The target is a class II aldolase/adducin N-terminal domain-containing protein from Thermoproteaceae: MNSVENRRLLVKYFKLSHDVGLNTLMGGNMSVRINDIILITPSNFSKLELREDDVIEININGEVVRGNRKPSSEWRMHVEIYKRTKYNVVFHAHPPNVLALSNSGIELDKSFSELKSYSRGVGTVPYIEPGTPELANEVAKRIEEGNDLVILEKHGAVAVGSTIEEAFNKMEVLDMVAYVTLNTKR

The starting design was a 66-residue minibinder: QPTVDDYYDYFLAFADDVDDEVGDNPTLRQRRLFQQAEDAFFALMYDGASAAEVLAALADYAERIR

Predicted complex (target, then binder):
């Protein structure tokens, strides 16, 4: 499969993550795996300026194969998940209701229908310094345990999926359920 | 002027033609030429090239890949 369509979709959904409030202008990262290559968003790059040729191709070891930009500072987390799972998409965002819920000490109400419909499970990782092998290992571990959503305390969340649209929808559902949980528990 | 969707349709048609000719196991040369075609496609699209310019460039790559 050629990279052009996947670059188009990656840019489209990563920009959409800002438009719908899942990420700030500069925040988050997303990647898609196609056979032996990984297309990943660049580090410190404005979503307003992002183009398909700004997306970087890296290998499973995180080495840049093709592209003119630095890959996301979270590239270790993405490659670790791909090494240890069969998922083809990794989407990291900073969903505000998830962060508020996590920081409040209120547990996510996993009984909501939409979460059951679209997610296999939600794991949680305590704060770990971004960009580190430790964070990458702990996130991948939660996914190996059967989760396809992982809350990163004081940081954000990760969604994995077979397609970009699937991973994106899981993240939206997580933030919506977090919003509902917060507003139905005093 | 082509729409964004028109540009991607031109590339899809090119990619389908190449897949029909090359099959499942392209040589390193064929893969490199295909990547050059991708780069040229994006450059032309960003520059607002006409349909004729894009199709001509992609046809040239298809011929060279063969």
């Amino acid at each position: 499969m050629n990279s052009v369509e996947n670059r188009r979709l990656l840019v489209k959904y990563f920009k959409l993550s800002h438009d719908v409030g899942l990420n700030t202008l500069m925040g988050g990262n997303m990647s898609v795996r196609i056979n032996d290559i990984i297309l990943i968003t660049p580090s410190n790059f404005s979503k307003l300026e992002l183009r398909e040729d700004d997306v970087i191709e890296i290998n499973i070891n995180g080495e840049v194969v093709r592209g003119n930009r630095k890959p996301s500072s979270e590239w270790r987390m993405h490659v670790e998940i791909y090494k240890r799972t069969k998922y083809n998409v990794v989407f990291h965002a900073h969903p505000p209701n998830v962060l508020a819920l996590s920081n409040s000490g209120i547990e996510l109400d996993k009984s909501f229908s939409e979460l059951k419909s679209y997610s296999r499970g939600v794991g949680t990782v305590p704060y770990i310094e971004p960009g580190t092998p430790e964070l990458a290992n702990e996130v991948a571990k939660r996914i190996e345990e059967g989760n396809d959503l992982v809350i990163l305390e004081k940081h954000g969340a990760v969604a994995v999926g077979s397609t970009i649209e699937e991973a994106f929808n899981k993240m939206e559902v997580l933030d919506m359920v977090a919003y509902v949980t917060l507003n139905t528990k005093r | 002027q082509p729409t964004v969707d028109d540009y991607y349709d031109y590339f899809l048609a090119f990619a389908d033609d190449v897949d029909d000719e090359v099959g499942d196991n392209p040589t390193l040369r064929q893969r490199r030429l295909f990547q050059q075609a991708e780069d040229a496609f994006f450059a032309l699209m960003y520059d607002g090239a006409s349909a004729a310019e894009v199709l001509a460039a992609l046809a040239d790559y298809a011929e060279r890949i063969r």

The site combined the target's N-terminal residues N2, S3, V4, R7 and R8 with the R51–D53 stretch and R66. The binder's Y8, F11, F41 and F42 gathered around target V4, while its D5, E38 and D39 formed salt bridges with target arginines. Binder Y46 lay against R51–D53.

All complexes here were modeled, so every structure and binding outcome is a prediction, not a measurement. Each mutant was compared with the template, the best design up to that point.

## Mutant 1: F42V

F42V underperformed the template in silico. On the binder's second helix, F42 had packed against target V4, R7 and E52, whereas valine touched only E52 and D53. Binder Y46 also lost its hydrogen bonds to the target backbone. Valine was probably too short to span this surface.

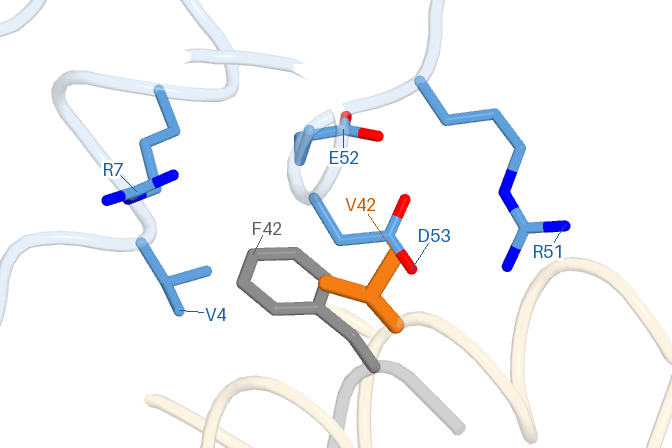
F42V near target V4, R7 and R51–D53, with the old side chain in gray, the new one in orange and target residues in blue. Dashes in these pictures mark polar contacts in a single prediction; the text follows the consensus of the predictions, so the two can differ.

## Mutant 2: D5S+Q35R+Y46L

Computed binding fell sharply with D5S+Q35R+Y46L, and no reliable complex emerged. Binder D5 had paired with target R8, Q35 had hydrogen-bonded to R66 through the backbone, and Y46 had hydrogen-bonded to E52 and D53. Serine lacks aspartate's charge and leucine lacks tyrosine's hydroxyl, but no single mutation could be blamed.

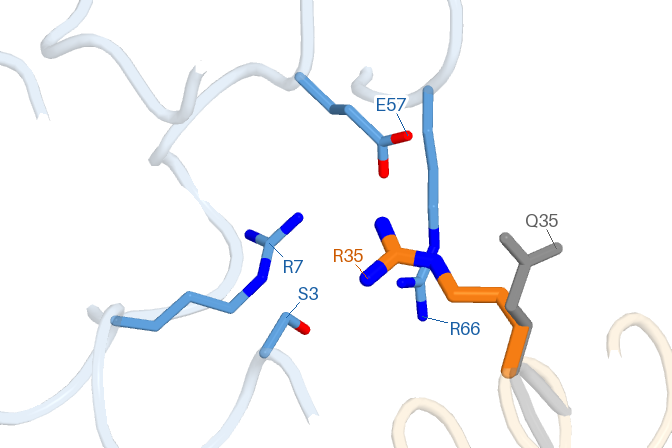
Q35R, overlaid on the template's pose, near target S3, R7, E57 and R66.

## Mutant 3: D39W

D39W was expected to reduce affinity greatly, and the binder could not be placed with confidence. D39, on the second helix, had formed a salt bridge with target R66. A bulky, neutral tryptophan cannot supply that charge pairing, which may explain the loss.

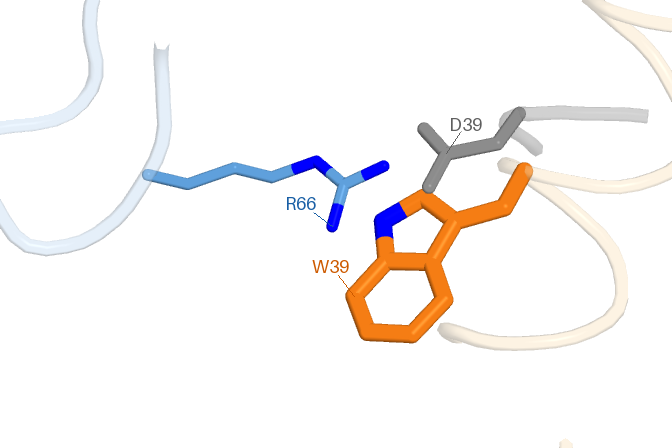
D39W beside target R66.

## Mutant 4: E38K

By the score, E38K was far inferior. Binder E38 had hydrogen-bonded to target S3 and its backbone, packed on V4 and formed a salt bridge with R66. The mutant had no dependable pose, but lysine presumably failed to accept those hydrogen bonds and repelled the arginine.

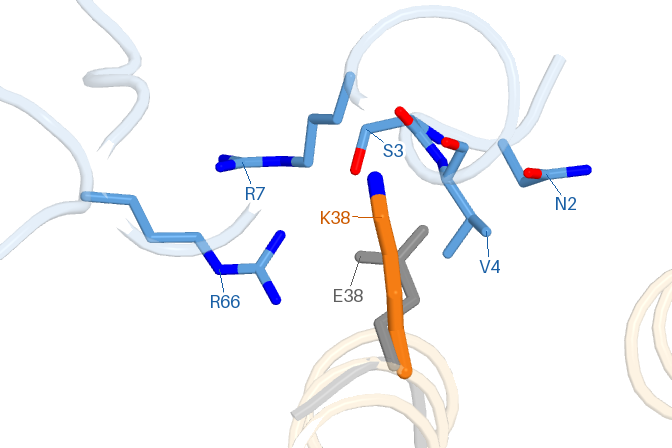
E38K, superimposed on the template's pose, with target N2, S3, V4, R7 and R66.

## Mutant 5: F11R

F11R underperformed badly in silico, leaving the binding mode uncertain. F11 had reached from the first helix to pack on target V4. An aromatic ring suits that small hydrophobic side chain, and a charged, flexible arginine was likely a poor replacement.

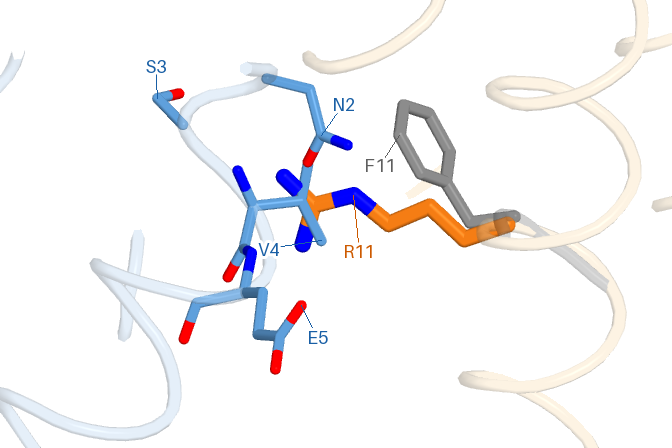
F11R, placed on the template's pose, next to target N2, S3, V4 and E5.

## Mutant 6: V4Y+Y8E+Q35Y

With V4Y+Y8E+Q35Y, computed binding dropped steeply and the model gave no trustworthy arrangement. The binder's own V4 had only grazed target R8, and Q35 had rested on R66. Binder Y8 had packed on target V4 and R8 and hydrogen-bonded to E52. Replacing its ring with an acid near E52 is a plausible cause, though that change was not isolated.

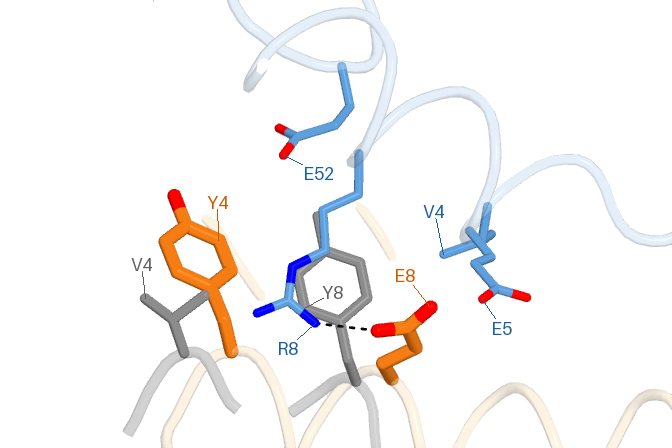
Binder mutations Y8E and V4Y near target V4, E5, R8 and E52.

## Mutant 7: F42Y

F42Y was expected to reduce affinity. Tyrosine kept the packing on target V4, R7 and E52 and added D53. However, binder E38 lost its hydrogen bonds to S3, and Y46 lost its bond to the D53 backbone. Accommodating the hydroxyl may have shifted these neighbors. With both valine and tyrosine trailing it, phenylalanine seemed closely fitted to this spot.

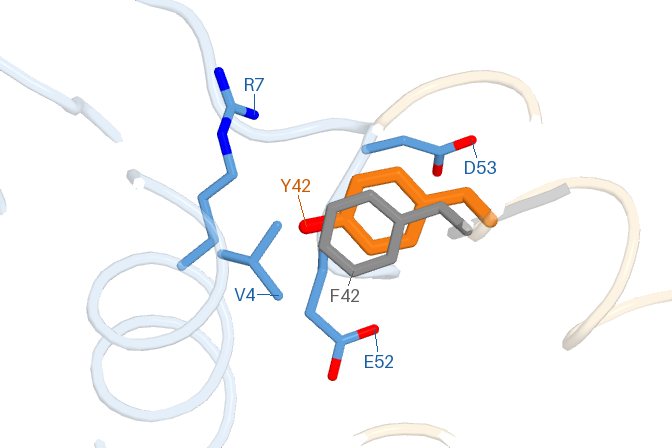
F42Y among target V4, R7, E52 and D53.

## Mutant 8: F34V

F34V outperformed the template in silico. Both residues packed on target N2 from the second helix, but with valine in place, binder E38 gained packing against N2 and S3. The smaller side chain may have let the helix settle closer to the target's N-terminus. This mutant became the template.

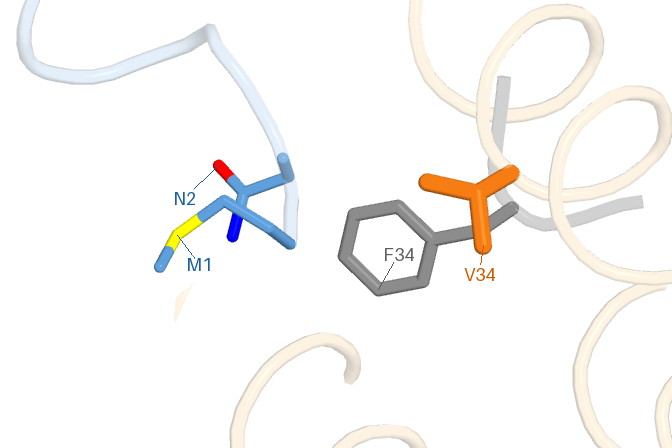
F34V next to target M1 and N2.

## Mutant 9: T27S

Computed binding stayed about level with T27S. Neither threonine nor serine at this binder loop position made steady contact with the target, so losing a methyl group apparently mattered little. The template kept T27.

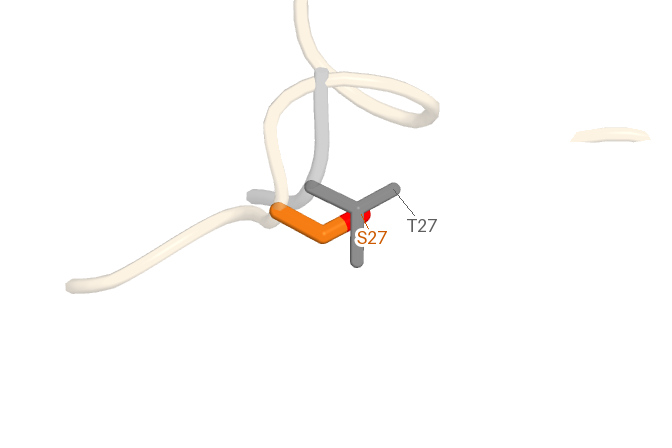
T27S, with no target residue close enough to draw.

## Mutant 10: A40T

A40T was roughly equal to the template by the score. Although position 40 sat between interface residues on the second helix, neither side chain consistently reached the target. The mutation was not carried forward.

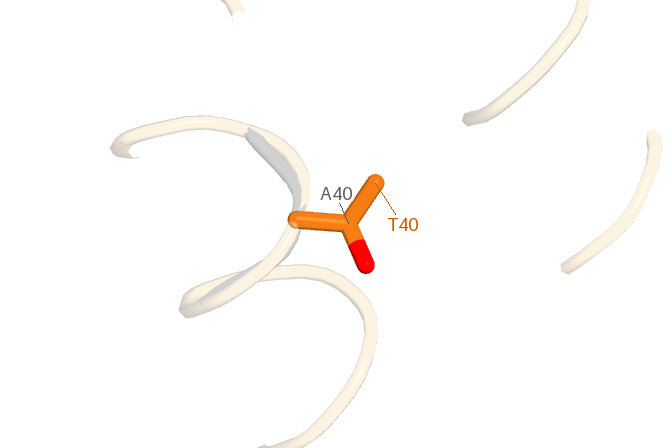
A40T, with no target residue near enough to show.

## Mutant 11: R31I

R31I was expected to enhance affinity, and it joined F34V in the template. On the second helix, R31 had made no lasting target contact, while isoleucine brushed target M1. A nonpolar side chain suits methionine, but so faint a contact explains little. The gain came even though binder E38 now lay near the like-charged target E57.

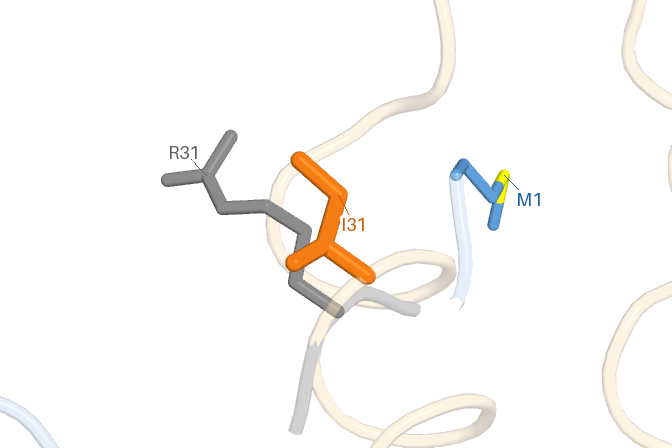
R31I beside target M1.

## Mutant 12: D20A+Q35R+A37S

Computed binding went up with D20A+Q35R+A37S, and all three mutations entered the template. Binder positions 20 and 37 had no steady target contact before or after. R35 kept glutamine's packing and backbone hydrogen bond with target R66 and added a salt bridge to E57, at the price of sitting near R66's positive charge.

Elsewhere, binder E38 was no longer close to E57, F42 gained packing on D53, and Y46 lost its hydrogen bonds to the target backbone. The new salt bridge is an appealing explanation, but Q35R was never tested alone, and it had also been part of the much poorer mutant 2.

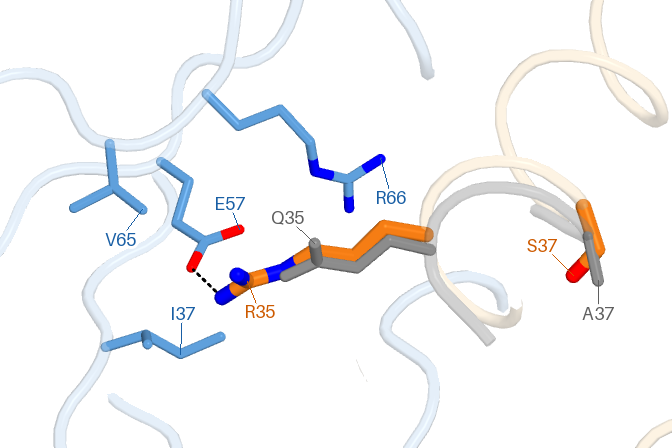
Q35R and A37S near target I37, E57, V65 and R66.

## Mutant 13: Y8W+V22F+F42D

Y8W+V22F+F42D proved far inferior by the score and yielded no convincing complex. In the template, binder Y8 and F42 both contacted target V4 and E52, and V22 packed on M1. The larger rings at 8 and 22 may have crowded the interface, and aspartate at 42 may have repelled E52 and D53. These effects could not be separated.

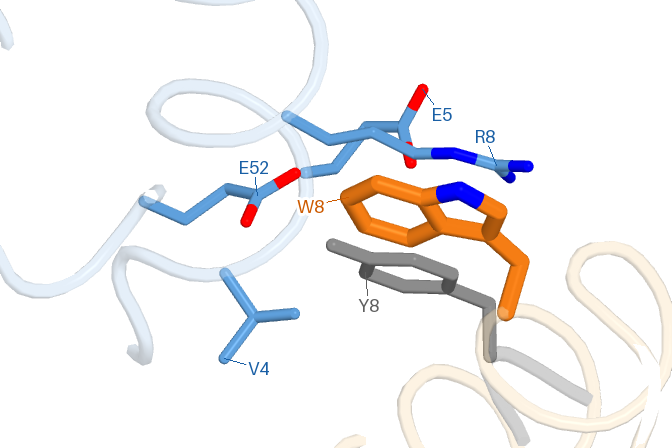
Y8W, overlaid on the template's pose, near target V4, E5, R8 and E52.

## Mutant 14: E38R+F42L+Y46R

A large loss of affinity was predicted for E38R+F42L+Y46R, whose placement on the target was unresolved. It replaced the binder acid that held target S3 and R66, the ring spanning V4 to D53, and the tyrosine packed on R51. New arginines facing R66 and R51 could both have been repelled, though each mutation's share was unknown.

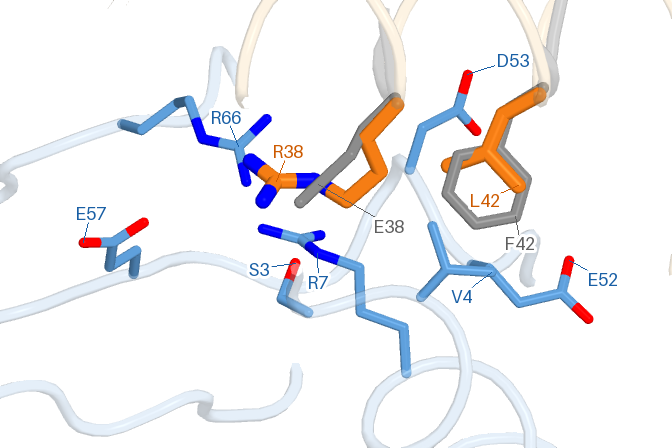
E38R and F42L, set on the template's pose, with target S3, V4, R7, E52, D53, E57 and R66.

## Mutant 15: D19L

D19L underperformed by a wide margin in silico. On the first helix, D19 had only skimmed target M1, and leucine made no steady contact. Binder F42 lost its packing on D53, while Y46 regained a hydrogen bond to the E52 backbone. These small shifts did not account for so large a drop.

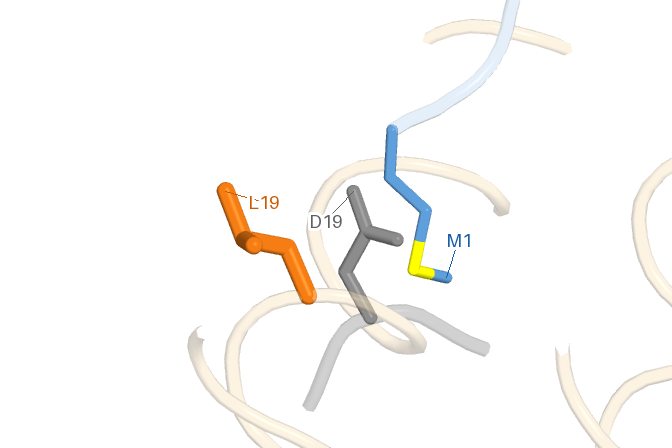
D19L near target M1.

## Mutant 16: D5G+R35M+Y46E

Computed binding plunged with D5G+R35M+Y46E, and no credible pose was found. Glycine and methionine could not form the salt bridges that binder D5 and R35 had made with target R8 and E57. Glutamate at 46 also put an acid where tyrosine had hydrogen-bonded to E52. Any of these could have contributed.

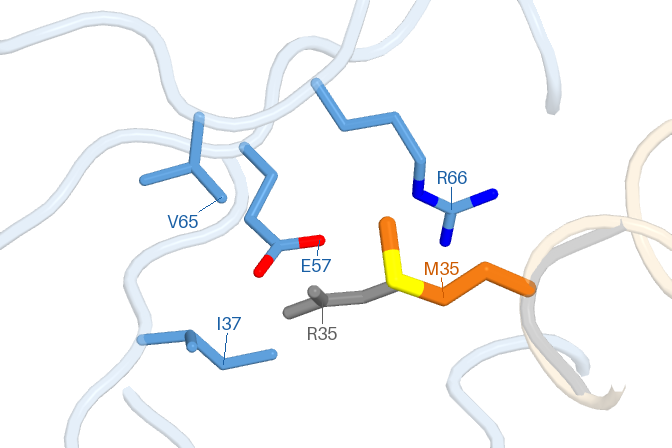
R35M, superimposed on the template's pose, near target I37, E57, V65 and R66.

## Mutant 17: E38R

E38R alone was expected to reduce affinity severely, and it left the complex poorly defined. Binder E38 had nestled against target N2, S3 and V4 while bonding to S3 and R66. Arginine fared as lysine had, suggesting that this position rejects positive charge. The mutation could by itself have accounted for mutant 14's decline.

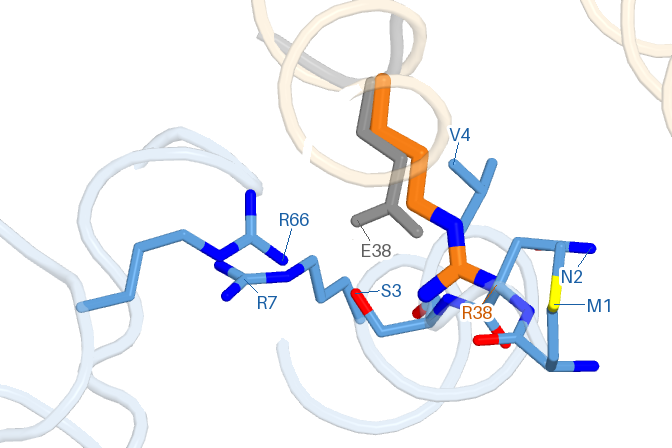
E38R, placed on the template's pose, among target M1, N2, S3, V4, R7 and R66.

## Mutant 18: Y46G

By the score, Y46G was greatly inferior. Binder Y46 had packed on target R51 and hydrogen-bonded to E52, whereas glycine retained only a glancing contact with R51. The lost ring and hydroxyl probably mattered, and glycine may also have loosened the end of the second helix.

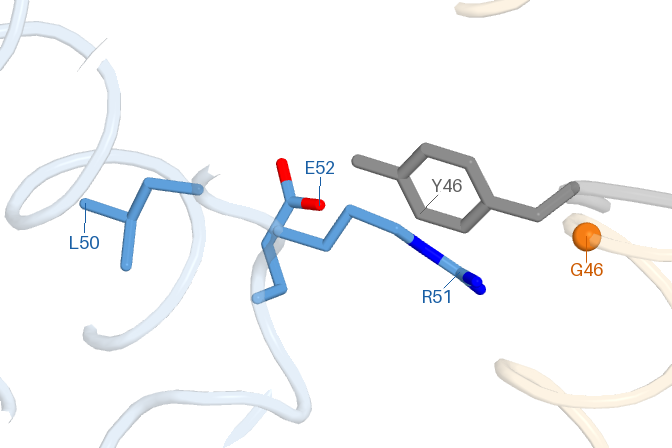
Y46G beside target L50, R51 and E52.

## What this target wants

The best design was mutant 12, which carried D20A+R31I+F34V+Q35R+A37S. It had a confidently modeled interface and far outperformed the starting design in silico.

Its sequence was: QPTVDDYYDYFLAFADDVDAEVGDNPTLRQIRLVRQSEDAFFALMYDGASAAEVLAALADYAERIR

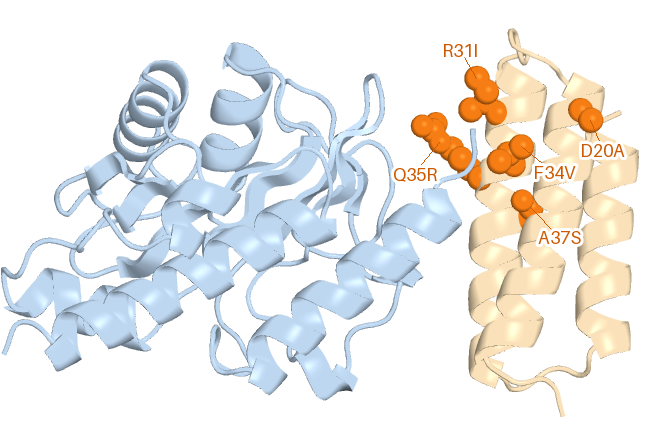
The final complex, with the target in pale blue, the binder in pale orange and side chains changed from the start as orange spheres.

The predictions favor an aromatic cluster around target V4, made of binder Y8, F11, F41 and F42, with Y46 packing on R51 and hydrogen-bonding to E52. Single mutations supported F11, F42 and Y46. Y8 was changed only in combinations, and F41 was untested.

They also favor acids at binder 38 and 39 facing target R66, with E38 hydrogen-bonding to S3. The salt bridges from binder D5 to target R8 and from binder R35 to target E57 fit the same charge matching, although neither was tested alone. Near target M1 and N2, the models preferred aliphatic side chains, with valine at binder 34 and isoleucine at 31.

The predictions argue against positive charge at binder 11 or 38, tryptophan at 39, shrinking or hydroxylating F42, and stripping the side chain from Y46. They also favor aspartate over leucine at 19, a reminder that a residue with almost no target contact can still matter.